Designing a minibinder against an Algoriphagus PIN domain protein

Our target is a PIN domain-containing protein from Algoriphagus, or possibly one domain of it. The site we care about is a largely helical surface with a positively charged loop beside it, and we approach it with a helical minibinder of 94 residues.

Here is the target: MKIFFDVNVVLDIAIKRTKDPGIFNKLTFALESGKIKGYVTTGLIQTVSYFLLKYLDYNKTREILTIIVPMFHFLDGDEKDILNALRMDSKDIEDAIFYQISLSNQIDAIVTSDRDFLKLSNTYLPVLTPEELVRRLD

And here is the starting binder: MKDIDERAKRVAKKVKEMIRKLLKEIDGDFKFYFKLIIFKLDFFEEIGDFELVVELILSFIEIGEEYFPDFAKEIKEAVGEEAEELKEEFEKER

This is the structural model for those sequences.
Amino acid sequence: MKIFFDVNVVLDIAIKRTKDPGIFNKLTFALESGKIKGYVTTGLIQTVSYFLLKYLDYNKTREILTIIVPMFHFLDGDEKDILNALRMDSKDIEDAIFYQISLSNQIDAIVTSDRDFLKLSNTYLPVLTPEELVRRLD
Amino acid sequence: MKDIDERAKRVAKKVKEMIRKLLKEIDGDFKFYFKLIIFKLDFFEEIGDFELVVELILSFIEIGEEYFPDFAKEIKEAVGEEAEELKEEFEKER
């Protein structure tokens, strides 16, 4: 099962401050065991690193990226994906771009905790919460 | 630093030592997950949230009982009782 991971979920895997870490631990196991094939883009990682630098110094940001980047496969986008994203009725250009890249690359589902991204969900490309994805793995 | 925080830090130190020892001996499954756990323990310690340190350790043991049961048993034997006591003590302080 090929899953595209949104910025917020990658950040949550890395540094989410929660008293109930079980969902993200299960996602990490699924990624590393190959039970799911997790996908991101280089641009997504640039956004993740921007946000990580708000919580971590430079060296710690490099360390965490060195740990988590190998867990993912990387997708390419192109001009067509961007232009298709701009035609979507979405408030978030980056989410729309990830959606179109996912469609172009036969991604089975997107995982996000962003309410607006979840509204893009449909039968051709489901957009799931981390909890919904974990339930599908059991 | 509070006594409860210092105890949590010592529990985390033991857990990280055990994980690092395992990582030297095994080049294989879940190495990035184990490195991530060490990183998150260090991060939560640096921001001073020792309740999160304890919760992560307990979650690590719980998940490990399903996926790496021999190692999870070693961790649980080394720190499991103290980690549960610390969780209860943190809950009383809230």

Every structure and binding effect we discuss is computed, not measured.

At the outset, the binder's second helix lies against target residues including I15, T28, E32 and I67. Its third helix meets the target's N25 and F29, and both helices reach the charged loop, which runs from K16 to K19. Each candidate is made from the best design so far, the incumbent, and judged against it. Substitutions are always in the binder.

We begin with K to A at position 92, which is predicted to be neutral. Neither side chain makes lasting contact with the target from this spot in the fourth helix, so the starting design remains the incumbent.

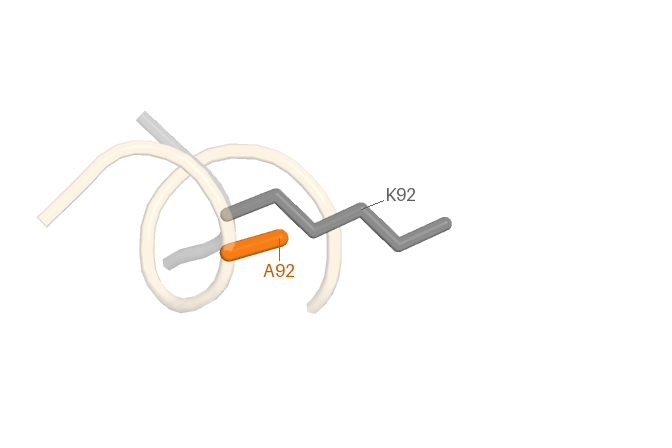
K to A at position 92, with no target residue near enough to draw; close-ups show the old side chain in gray, the new in orange and target residues in blue. Here and below, any dashes link polar atoms that lie close in one sampled model; the discussion ignores those that don't recur across predictions.

Next come F to V at position 30 and Y to W at position 33, and the modelled interface holds level. In the loop before the second helix, valine touches the target's E32 and S33 but gives up F29. Within that helix, tryptophan adds hydrogen bonds to the target's T28 and N25 backbone. A loss may be cancelling a gain, but we cannot separate them. Neither is kept.

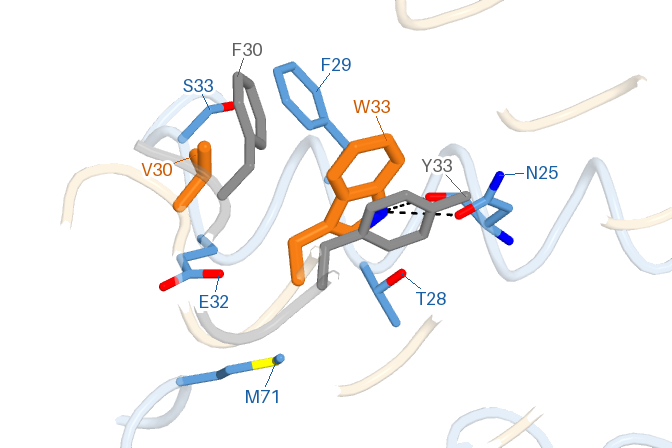
F to V at position 30 and Y to W at position 33, with target N25, T28, F29, E32 and S33.

Y to H at position 67 is predicted to be beneficial. Both rings rest against the target's F29 from the end of the third helix, so that contact does not explain the gain. Farther away, binder F44 picks up target K16, and binder R94 settles against target K19. This candidate becomes the incumbent.

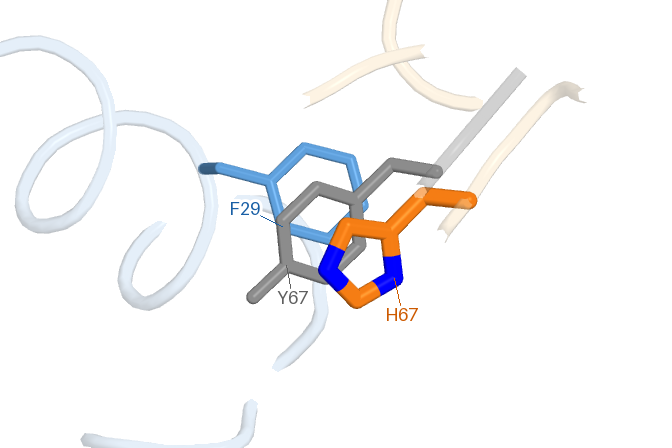
Y to H at position 67, beside target F29.

With H67 in place, D to L at position 29 is predicted to be harmless. This loop aspartate only grazes the target's E32, and leucine finds no stable partner. Binder F30 loses a backbone hydrogen bond to E32 at no evident cost. We stay with aspartate.

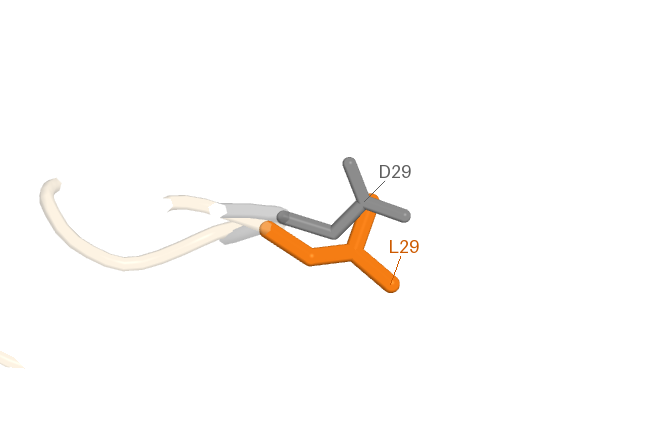
D to L at position 29, with no target residue in drawing range.

Combining G to I at position 28 with E to T at position 55 gives a poorer predicted binder, which we discard. The loop isoleucine makes no regular target contact, while threonine in the third helix keeps target P21 but loses K19. Binder F44 also lets go of target K16 and R17. The cost could come from losing glycine's flexibility or from a looser hold on the charged loop.

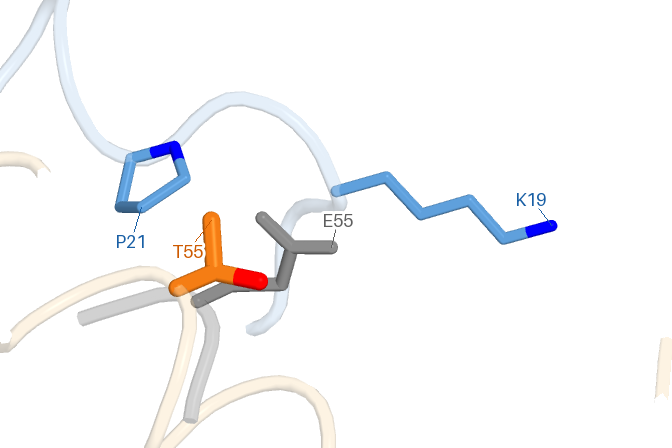
E to T at position 55, with target K19 and P21.

When we substitute L to N at position 52, the modelled interface deteriorates. Leucine, in the third helix, lies along the target's R17, T18 and K19. Asparagine retains R17 and hydrogen-bonds to the T18 backbone, but loses K19, and binder I47 and E51 lose packing against that loop too. Arginine and lysine have long hydrocarbon stems, and covering them may matter more here than a hydrogen bond. Leucine stays.

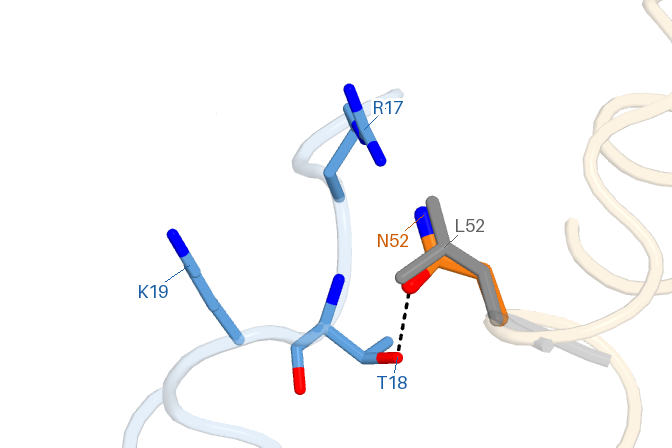
L to N at position 52, with target R17, T18 and K19.

Now take E to N at position 55 with R to Y at position 94, a pair predicted to be neutral. Asparagine still touches target K19 and bonds to its backbone, while binder L56 takes over the contact with target P21. At the binder's tail, tyrosine removes a positive charge near K19, but also the contact. The incumbent stands.

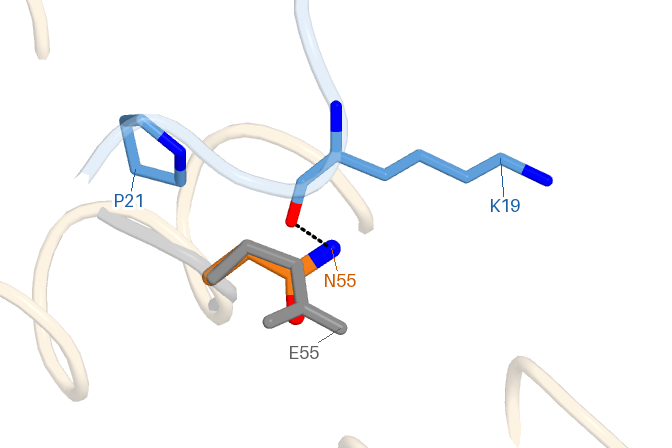
E to N at position 55, near target K19 and P21.

F to M at position 44, together with L to K at position 52, is predicted to diminish binding. Methionine, in the second helix, loses the ring's contacts with target K16 and R17. Lysine trades target R17 and T18 for P21, and binder E51 loses its salt bridge to K19. Lost packing and added positive charge beside a positive loop are both plausible causes. We keep neither.

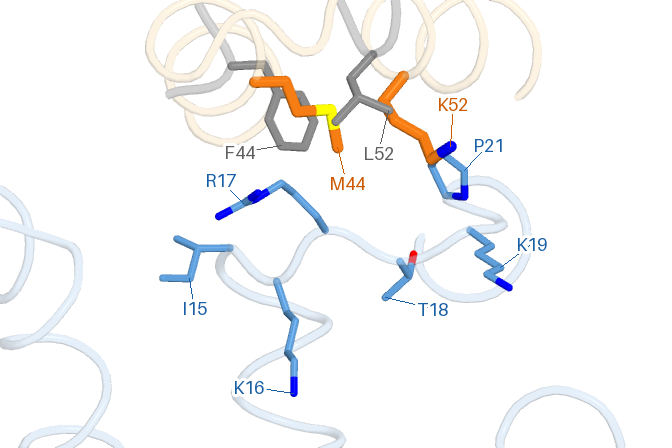
F to M at position 44 and L to K at position 52, with target I15 through K19 and P21.

The candidate with F to W at position 44 and R to N at position 94 is a poorer predicted binder, and is dropped. Tryptophan keeps target K16 and R17 and adds I15, while the tail asparagine leaves K19. Meanwhile, binder I47, E51 and L52 each lose packing against the charged loop. Perhaps the larger ring displaces its neighbours, though the tail may contribute.

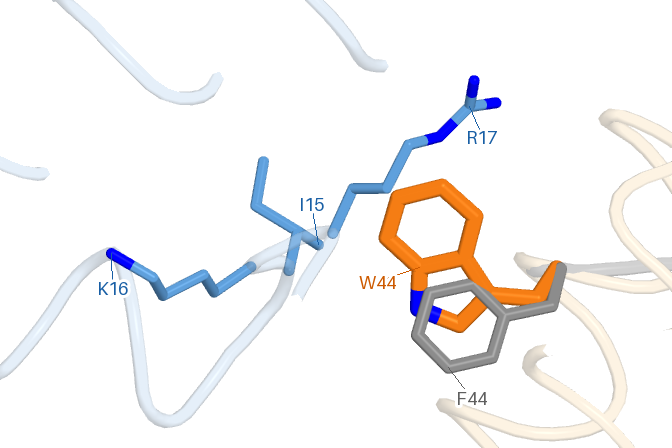
F to W at position 44, with target I15, K16 and R17.

What about Y to A at position 33? It is predicted to be deleterious. Alanine preserves contact with target F29 and the backbone bond to E32, but no longer reaches N25 or T28. New packing by binder L36 and F60 apparently cannot replace the ring, so tyrosine stays.

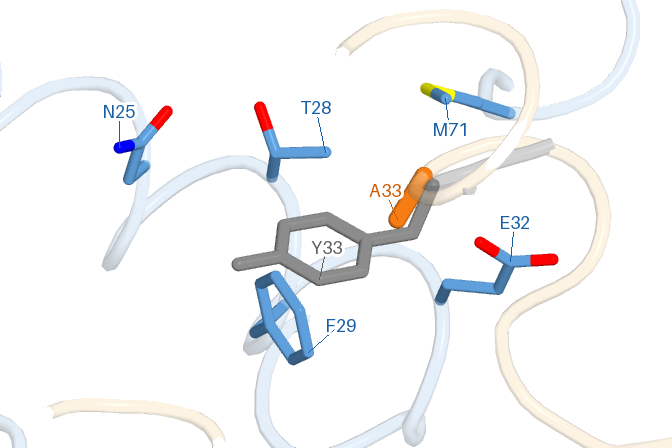
Y to A at position 33, with target N25, T28, F29 and E32.

Y to K at position 33 is predicted to be harmful as well, and is set aside. Lysine touches the same target residues as tyrosine and even adds hydrogen bonds to N25 and T28, although a few contacts elsewhere are lost. Taken with alanine, this suggests that reach alone is insufficient and that a broad, uncharged ring fits better.

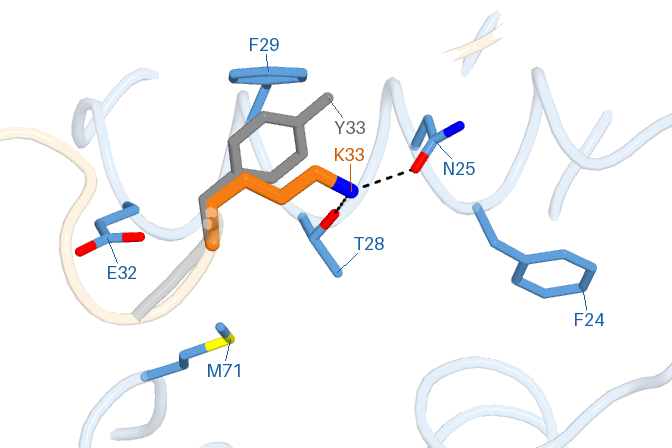
Y to K at position 33, with target F24, N25, T28, F29 and E32.

F to M at position 43 and E to R at position 55 leave predicted binding about where it is. Methionine, in the second helix, holds target I15 but loses L56. Arginine leaves target P21, yet lies against K19 and bonds to its backbone. A negative charge at 55 therefore seems dispensable, though this pair is not adopted.

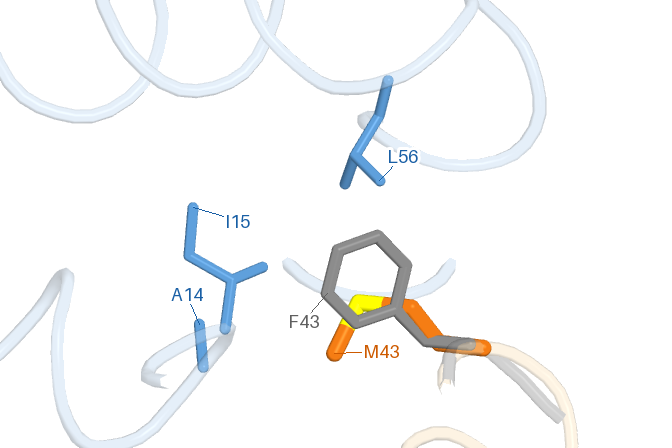
F to M at position 43, with target A14, I15 and L56.

For F to H at position 32, early in the second helix, the prediction is neutral. Histidine keeps the packing against target E32, I67, P70 and M71, and adds a hydrogen bond to E32 as binder F30 loses its own. Either ring appears to serve, and we retain phenylalanine.

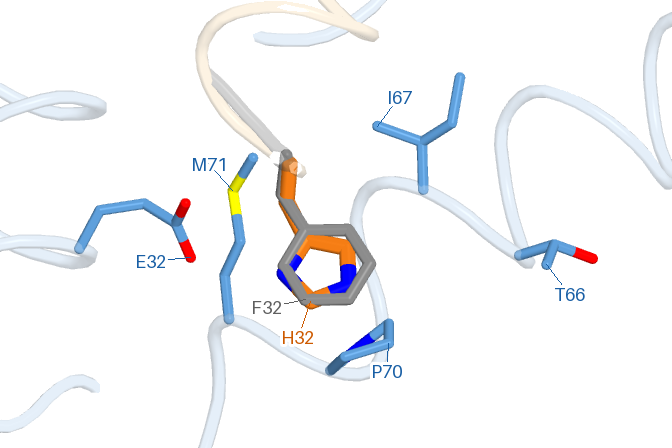
F to H at position 32, with target E32, I67, P70 and M71.

F to Q at position 30 is predicted to be strongly deleterious. Phenylalanine lies across target F29, E32 and S33, with a backbone bond to E32, whereas glutamine merely brushes E32. Binder F32 also loses target I67. Since valine is tolerated, at least alongside W33, the likely need is for nonpolar packing in this loop. F30 stays.

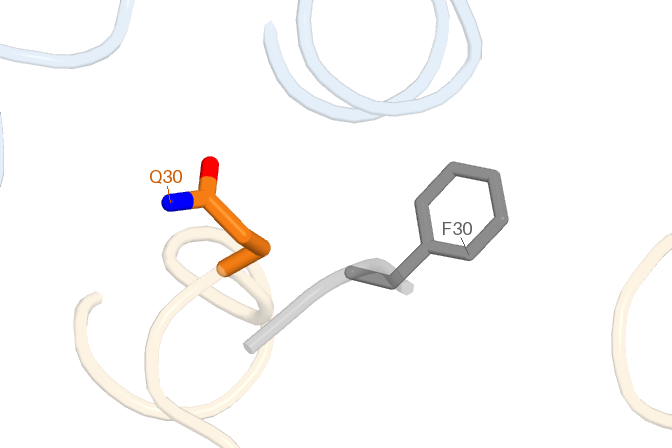
F to Q at position 30, with the old binder overlaid on the new pose and no target residue near enough to draw.

With Y to W at position 33 and E to L at position 55, the modelled interface improves. Tryptophan rests against target T28 and F29, and hydrogen-bonds to T28 and the N25 backbone. Leucine keeps target K19 and P21, plausibly suiting their hydrocarbon surfaces. Binder F44 gains target I15, D49 gains R17, and L52 shifts from T18 and K19 to P21. Neither substitution is tested alone, so the credit goes to the pair, and both enter the incumbent.

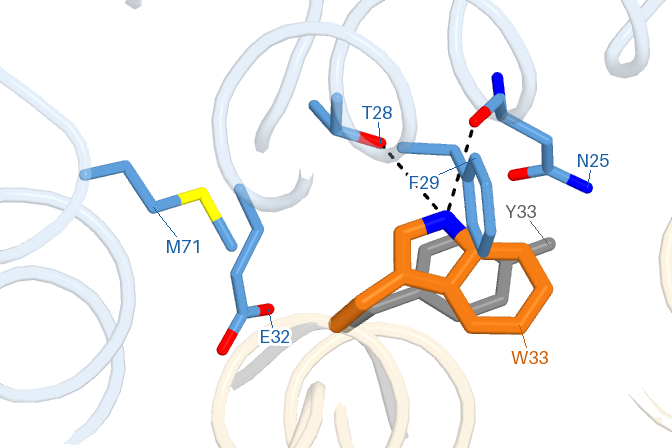
Y to W at position 33, with target N25, T28, F29 and E32.

From there, W to Y at position 33 with F to L at position 60 is predicted to diminish binding. Tyrosine hydrogen-bonds to target N25 but lacks the bonds to its backbone and to T28, and binder F44 loses target I15, K16 and R17. Position 60, in the third helix, only skims N25 either way. This fits a preference for tryptophan, but leucine could also disturb the binder's own packing. We reject the pair.

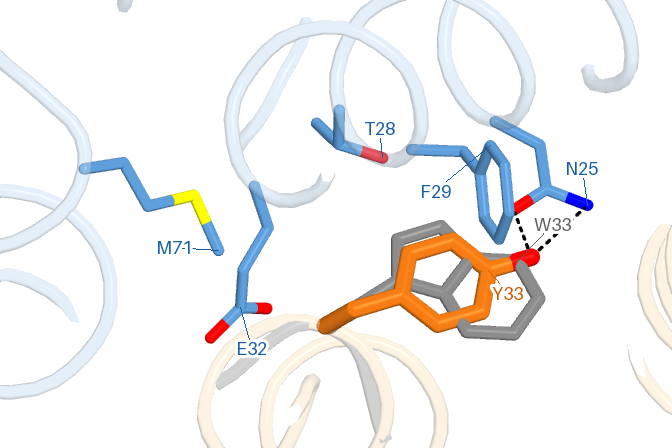
W to Y at position 33, with target N25, T28, F29 and E32.

Our best design thus carries Y to W at position 33, E to L at position 55 and Y to H at position 67. It is a far better predicted binder than the start, with a confidently modelled interface.

Its sequence is: MKDIDERAKRVAKKVKEMIRKLLKEIDGDFKFWFKLIIFKLDFFEEIGDFELVVLLILSFIEIGEEHFPDFAKEIKEAVGEEAEELKEEFEKER

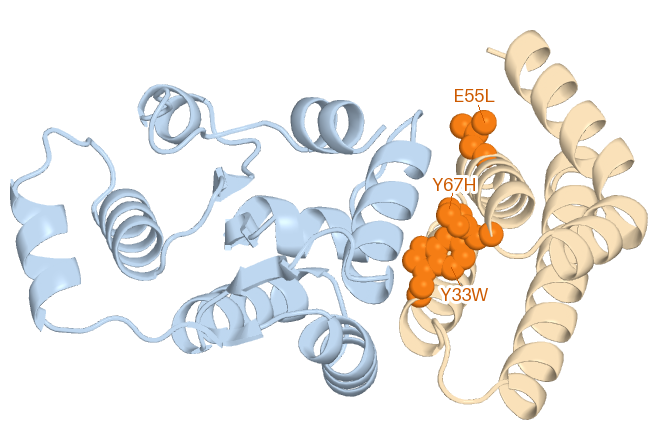
The final complex, with the target in pale blue, the binder in pale orange and the substituted side chains as orange spheres.

So what does this target want? Around its N25, T28, F29 and E32, the predictions favor a nonpolar residue at binder position 30, a large ring at 33 and histidine at 67. The best combination pairs tryptophan at 33 with leucine at 55, which covers target K19 and P21. Either phenylalanine or histidine serves at 32. Binder F39 lies against target K60, E63, I64 and I67, though no candidate tests its importance.

Along the target's charged loop, the predictions favor nonpolar cover from binder F44 and L52, with D49 forming a salt bridge to target R17. They argue against glutamine at 30, alanine or lysine at 33, and asparagine at 52. Less certainly, because the evidence comes from pairs, they also discourage lysine at 52 and methionine or tryptophan at 44. Above all, they favor keeping well-fitted packing over trading it for extra hydrogen bonds.